# Substitutions in a minibinder against a bacterial cupin protein

The target is a bacterial cupin domain-containing protein, or possibly one domain of it. Its site spans several β-strands, adjoining loops and a helical stretch.

Target sequence: MASAETKNFSSPDETREFKGKGRAEFLTVNGRPVSKGTFEPGWKWSVNLRPIAQTDSCQVEHLGYVISGRMRVVMDDGTQFEVGPDDLFALPPGHDAEVVGDETCVLVDFGQVGQYATPPAS

Starting minibinder, 73 residues: SSEEEIVREARRMARRIRRLYREAVKRGMTGGDSARLFNMYMEMKRRVKESGNPEAMRIFEDFRENMPPFMFA

Here is the predicted structure of the unmutated complex.
């Protein structure tokens, strides 16, 4: 089994700038990538990430945790809600998101929602 | 030559990652898909940088600029 491993987002393994208004910083710990997103006021997935994603909405599932700020999520079916500090959230594929208000939104994305108890492929 | 090999490999890795991304988004991309694609991206980055080959590095940087951020895209 792998050794215990610790890392800090102040020294990220990879940083990806959005098309404006923020960035994502990535760490991989024991083969599992996790990101920390910094989203400035006015950030919206359909403006700042859609050009690279080449899909009409975000088709990635998320499991995330909000450190600070607030985000509004709009699902493809029109359902919407906000997440804010100390909220844990899970999003299925098919959504847009935007920062609410004048505060930068900072959140961690663990990526994985639905794969539990599945053995690794050997 | 080994210089030509790393350039061909960089192109192949970029195409494979793009193909797998497109396949994943069609069905709804899972966190497992995201993790796999990101790890493949980081492996491409590592191998290209270790090679020191300017053409391979340019292929990687072009790919990076146009690659979806797998954890948020």

The binder began with three helices and a C-terminal tail. Its second helix lay against target Glu14, Phe26 and Pro33, while the tail ran from target Arg16 to a largely nonpolar patch around Phe39. All structures and binding effects described here were computed, not measured. Each step was compared with the working design, the best one up to that point.

## Step 1: G28I + P68A

G28I + P68A lowered predicted affinity. Binder loop residue Ile28 reached target Pro93, but in the tail, Ala68 gave up proline's contacts with target Ile52 and Ala53 and only grazed Arg16. Backbone hydrogen bonds to target Glu61 and Arg16 also disappeared. Either substitution could have disturbed its loop, and neither was kept.

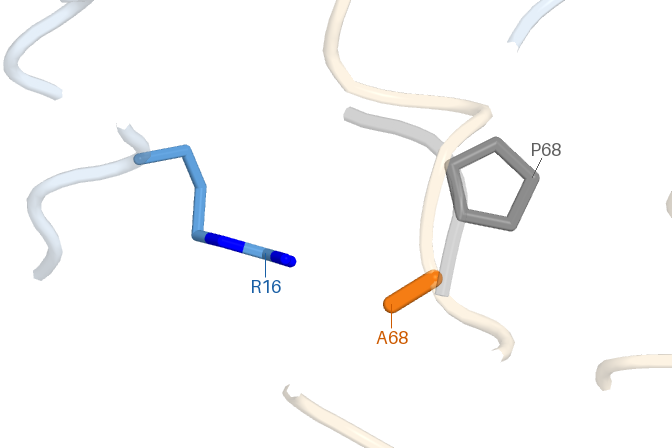
P68A near target Arg16, with the old binder laid onto the new pose; the old side chain is gray, the new one orange and target residues blue. In every panel, a dashed line is a polar contact in that particular model; the text follows the consensus of the predictions, so the two can differ.

## Step 2: F72L

F72L left predicted binding about the same. The binder's Phe72 had nestled among target Ala24, Ser35, Gly37, Phe39, Leu107 and Asp109, with a backbone hydrogen bond to Trp45. Leucine rested against Phe26 instead. The contacts do not explain why losing so much cost so little. Phe72 stayed.

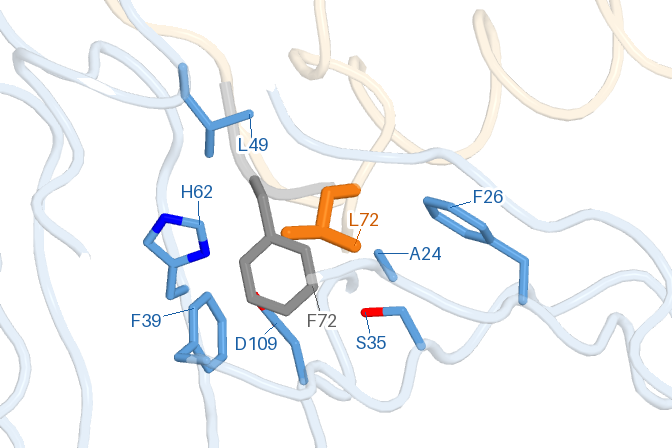
F72L among target Ala24, Phe26, Ser35, Phe39 and Asp109.

## Step 3: A35S + N66T

With A35S + N66T, the modelled interaction got stronger. Ser35, in the binder's second helix, touched target Pro33 as alanine had, and Thr66, in the third, brushed target Ile52 as asparagine had. Serine adds a hydroxyl with little bulk, but no new contact accounted for the gain. Both substitutions entered the working design.

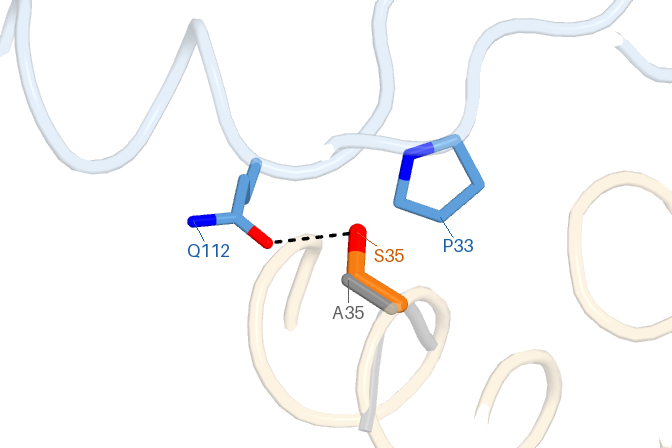
A35S beside target Pro33 and Gln112.

## Step 4: A73R

A73R made predicted binding much weaker, and the complex could not be modelled reliably. The binder's terminal Ala73 had hydrogen-bonded to target Trp45 through its backbone. A long, charged side chain may not fit there, though the uncertain structure cannot confirm this. Alanine was retained.

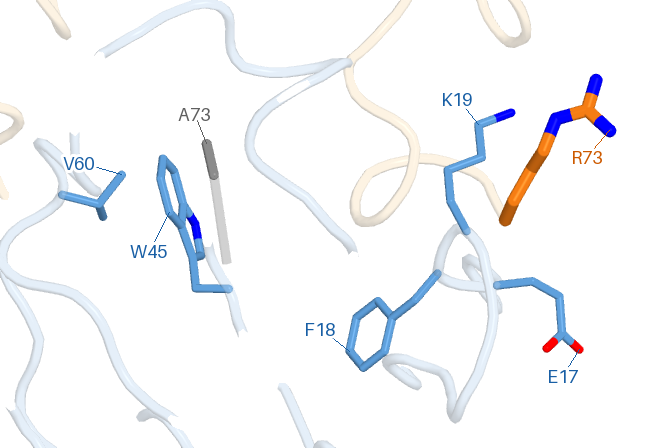
A73R laid onto the earlier design's pose, near target Phe18, Lys19, Trp45 and Val60.

## Step 5: S35N + F38W + E65R

After S35N + F38W + E65R, predicted affinity fell sharply. Binder Asn35 still met target Pro33, and Trp38 kept phenylalanine's partners, target Glu14, Phe26 and Pro33. Arg65, in the third helix, lost glutamate's salt bridge to target Lys19, and the tail lost a backbone hydrogen bond to Arg16. Charge reversal or crowding could be responsible. All three were discarded.

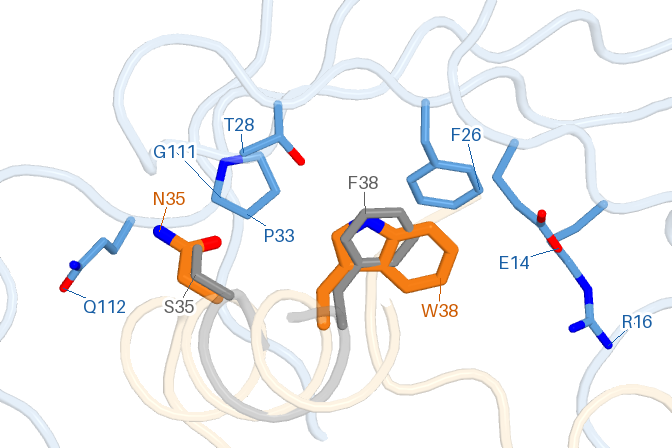
F38W and S35N facing target Glu14, Phe26 and Pro33.

## Step 6: T30E + A73I

T30E + A73I greatly weakened the modelled interaction. Binder Thr30 had skimmed target Glu61 and Gln115, whereas Glu30 found no stable partner, perhaps repelled by Glu61. Ile73 traded the Trp45 hydrogen bond for contact with target Phe39 and His62. Binder Met29 also lost its backbone bonds to target Gln59 and Glu61. The pair was dropped.

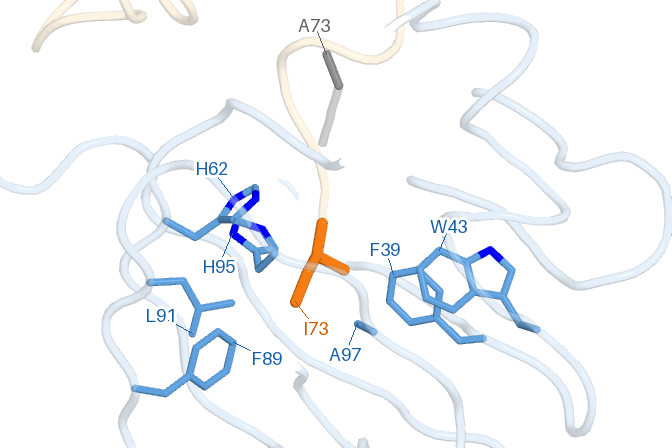
A73I near target Phe39 and His62, with the old binder laid onto the new pose.

## Step 7: Y21I + S35Q

The pair Y21I + S35Q gave much weaker predicted binding. Tyr21, in the binder's first helix, had hydrogen-bonded to the backbone of target Ala53. Isoleucine made no lasting contact, and nearby Val25 came away from target Thr55. Binder Gln35 stayed against target Pro33 and gained a bond to the backbone of Gly31, evidently not enough to compensate. Neither was adopted.

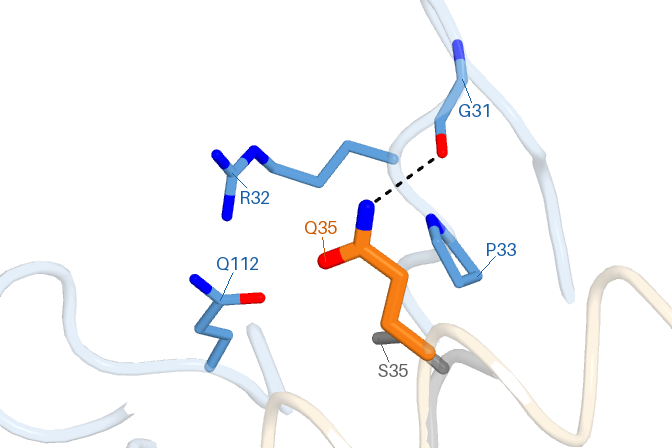
S35Q beside target Gly31, Pro33 and Gln112.

## Step 8: G28N + K45L + F72M

G28N + K45L + F72M produced a large fall in predicted affinity. Binder Asn28 only grazed target Gln59, Leu45 could not reproduce lysine's salt bridge to target Glu14, and Met72 kept just part of phenylalanine's contacts. Since position 72 had tolerated leucine, the lost charge pair or the replaced loop glycine seems a likelier cause. The working design was unchanged.

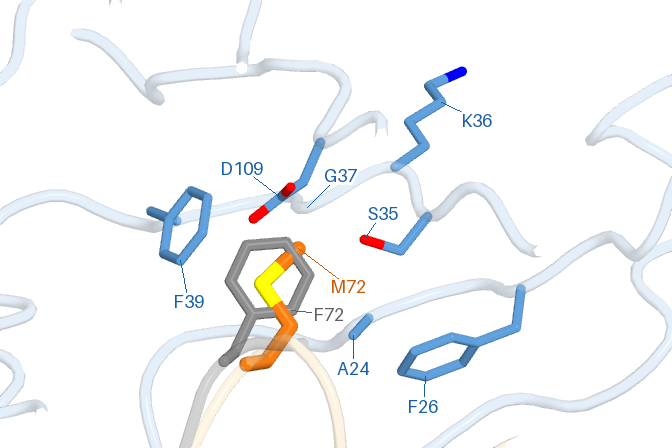
F72M among target Ala24, Ser35 and Phe39.

## Step 9: F38S

With F38S, predicted binding became far weaker, and no trustworthy arrangement of the complex emerged. The binder's Phe38 had spanned target Glu14, Phe26 and Pro33. Small, polar serine cannot cover that surface, so the second helix probably lost a hydrophobic anchor. Phe38 remained.

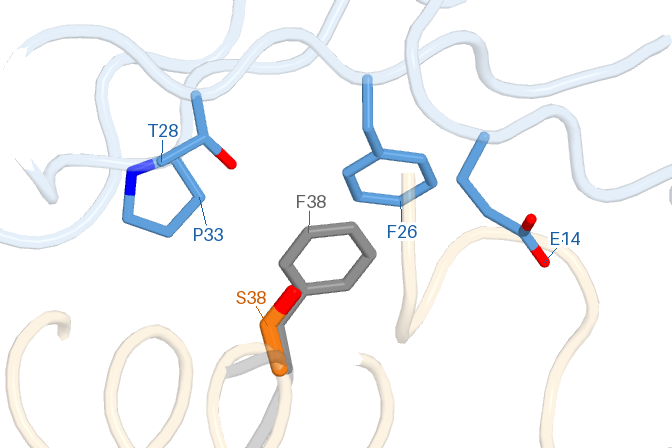
F38S laid onto the earlier design's pose, opposite target Glu14, Phe26 and Pro33.

## Step 10: M44F + M67I + M71F

M44F + M67I + M71F raised predicted affinity. Binder position 44 had no regular target contact before or after, and Ile67 preserved the backbone hydrogen bond to target Arg16. Phe71 kept methionine's contacts with target Phe26, Pro33, Val34, Gly111 and His62, and added Ser35 and Asp109. A broad, rigid ring may fill this space better, although it was not tested alone. All three were carried forward.

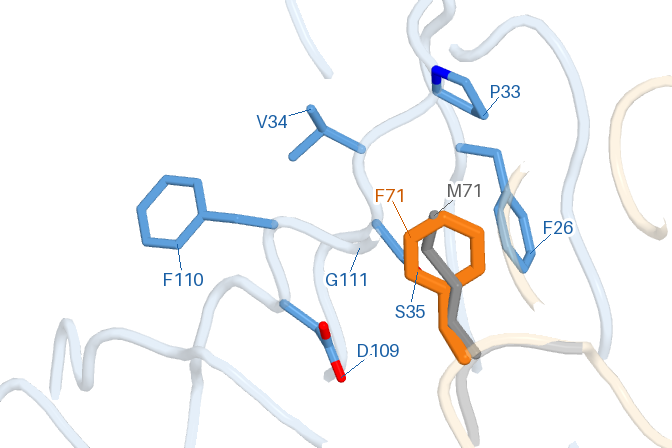
M71F among target Phe26, Pro33, Val34, Ser35, Asp109 and Gly111.

## Step 11: N39L

N39L strengthened the modelled interaction. Asn39, in the binder's second helix, had touched target Pro33 and hydrogen-bonded to the backbone of target Gly31. Leucine kept only the proline contact, while binder Ala73 exchanged its Trp45 bond for contact with target Leu49. A nonpolar side chain against the proline ring was apparently worth more than the amide's hydrogen bond. Leu39 joined the working design.

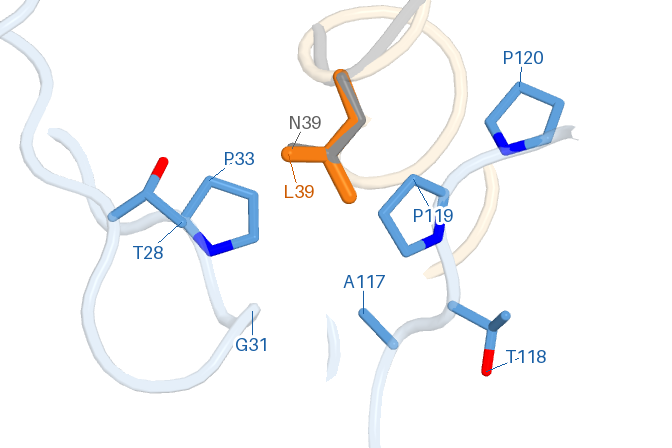
N39L near target Thr28, Gly31 and Pro33.

## Step 12: L39N + I67F

Under L39N + I67F, predicted affinity dropped steeply. Binder Asn39 regained its bond to target Gly31, and Phe67 held the same backbone bond to target Arg16 as isoleucine. Undoing the previous gain probably explains part of the fall. A bulky ring at 67 may have added to it, though the contacts do not show how. Leu39 and Ile67 stayed.

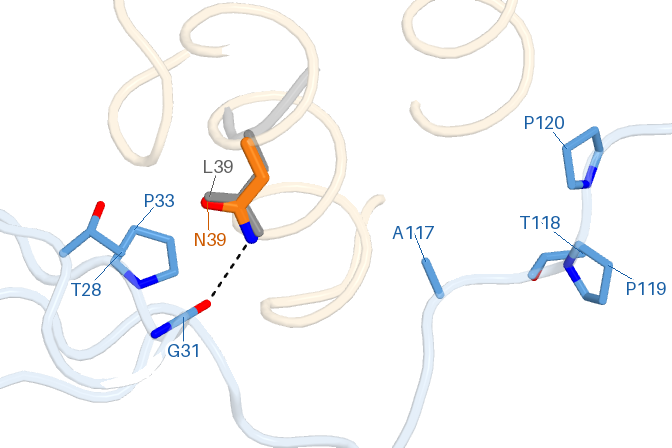
L39N near target Thr28, Gly31 and Pro33.

## Step 13: G31S + P69W

G31S + P69W left the modelled interaction much weaker. Binder Gly31 had made backbone hydrogen bonds to target Glu61 and Gln112, which serine merely touched. Trp69 kept proline's contacts with target Arg16, Phe18 and Leu49 and added Ala24, Ile52 and Ala53, but its tail neighbours lost contacts, including Ile67's bond to Arg16. The extra bulk may have displaced backbone that was already well seated. Both were set aside.

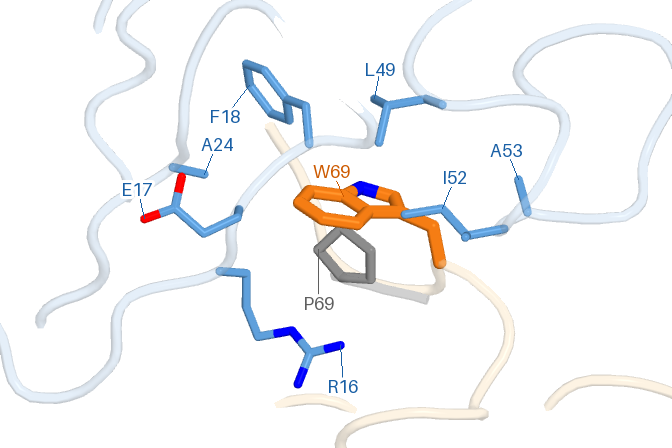
P69W among target Arg16, Phe18, Leu49 and Ile52, with the old binder laid onto the new pose.

## Step 14: F38Y + E43D + F70K

For F38Y + E43D + F70K, predicted binding was far weaker, with the binder's placement uncertain. Binder Glu43 had lacked a stable target partner, and Phe70 had only brushed target Phe26. Tyrosine's hydroxyl may be unwelcome where Phe38 met target Phe26 and Pro33, but the three effects cannot be separated. None was kept.

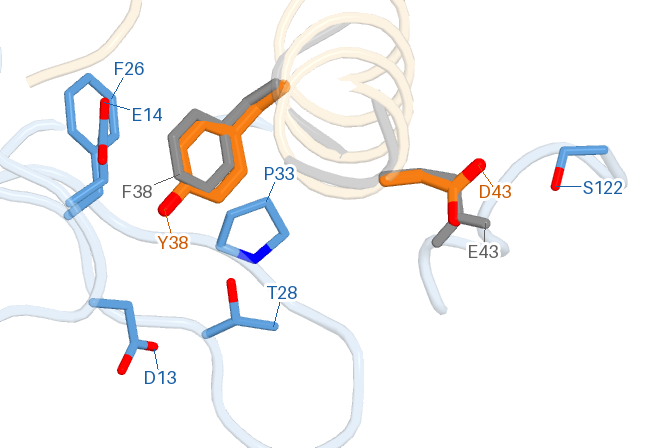
F38Y and E43D laid onto the earlier design's pose, near target Glu14, Phe26 and Pro33.

## Step 15: Y21V

Y21V sharply reduced predicted affinity. By this stage, binder Tyr21 only grazed target Ala53. Valine lost even that, and binder Val25 again parted from target Thr55, as it had with Ile21 in step 7. Tyrosine may support the first helix's position in a way that smaller, β-branched residues cannot. It was retained.

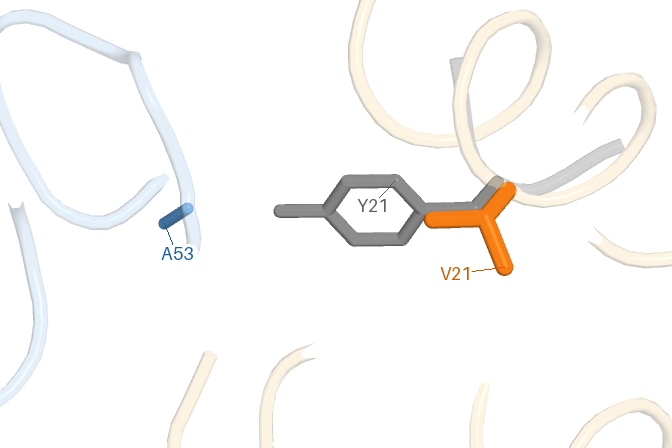
Y21V near target Ala53.

## Step 16: G32Y

With G32Y, the modelled interaction got weaker. Early in the binder's second helix, tyrosine lay against target Gln112, which glycine had only skimmed, while binder Ala73 lost touch with target Leu49. The ring may have nudged the binder out of place, but the contacts give no clear cause. Gly32 stayed.

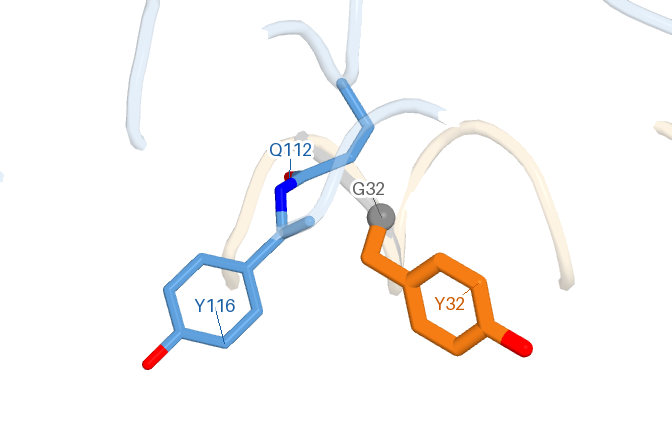
G32Y beside target Gln112 and Tyr116.

## Step 17: M40D

M40D left predicted affinity essentially unchanged. Neither residue at this position in the binder's second helix made a persistent target contact, which probably explains why a new charge was tolerated. Met40 was kept.

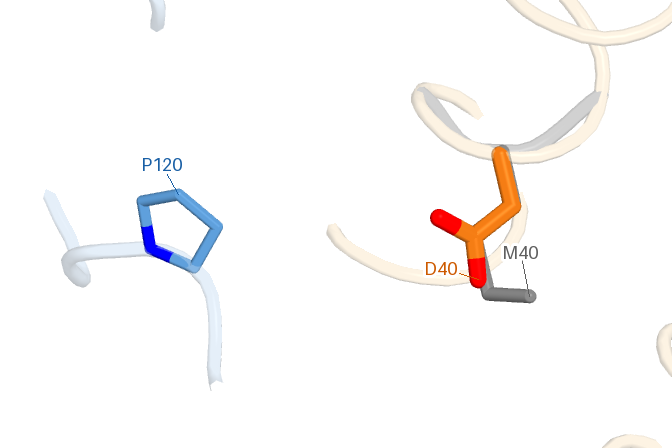
M40D near target Pro120.

## The resulting design

The best design came from step 11 and carried A35S + N39L + M44F + N66T + M67I + M71F. Its predicted binding was far stronger than the starting design's, and its interface was modelled with confidence.

Final sequence: SSEEEIVREARRMARRIRRLYREAVKRGMTGGDSSRLFLMYMEFKRRVKESGNPEAMRIFEDFRETIPPFFFA

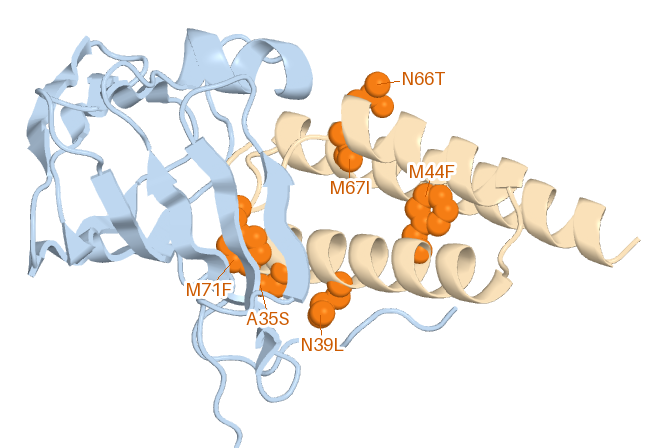
The final complex, with the target pale blue, the binder pale orange and side chains that differ from the start as orange spheres.

## What this target wants

The predictions favor nonpolar cover over target Phe26 and Pro33. Binder Phe38 and Leu39 have direct support from single substitutions, while Phe71 arrived in a successful group. Position 35 fared well as a small serine, which in the final model also hydrogen-bonded to the backbone of target Gln112. Target Glu14 was met by polar partners: binder Tyr41, Lys45 and Arg64.

They also favor preserving backbone contacts, from binder Met29 and Gly31 to target Gln59, Glu61 and Gln112, and from the start of the tail to target Arg16. That argues for keeping the binder's glycines at 28, 31 and 32 and its prolines at 68 and 69, although only Gly32 was tested alone. Tyr21 mattered more than its contacts suggested, and the tail did best ending in a small Ala73. Position 72 accepted phenylalanine or leucine, and position 40 tolerated a charge.

The changes to avoid are a small polar residue at binder position 38, a β-branched one at 21, and bulk at 32 or 73. Extra contacts from a larger side chain did not by themselves mean stronger predicted binding.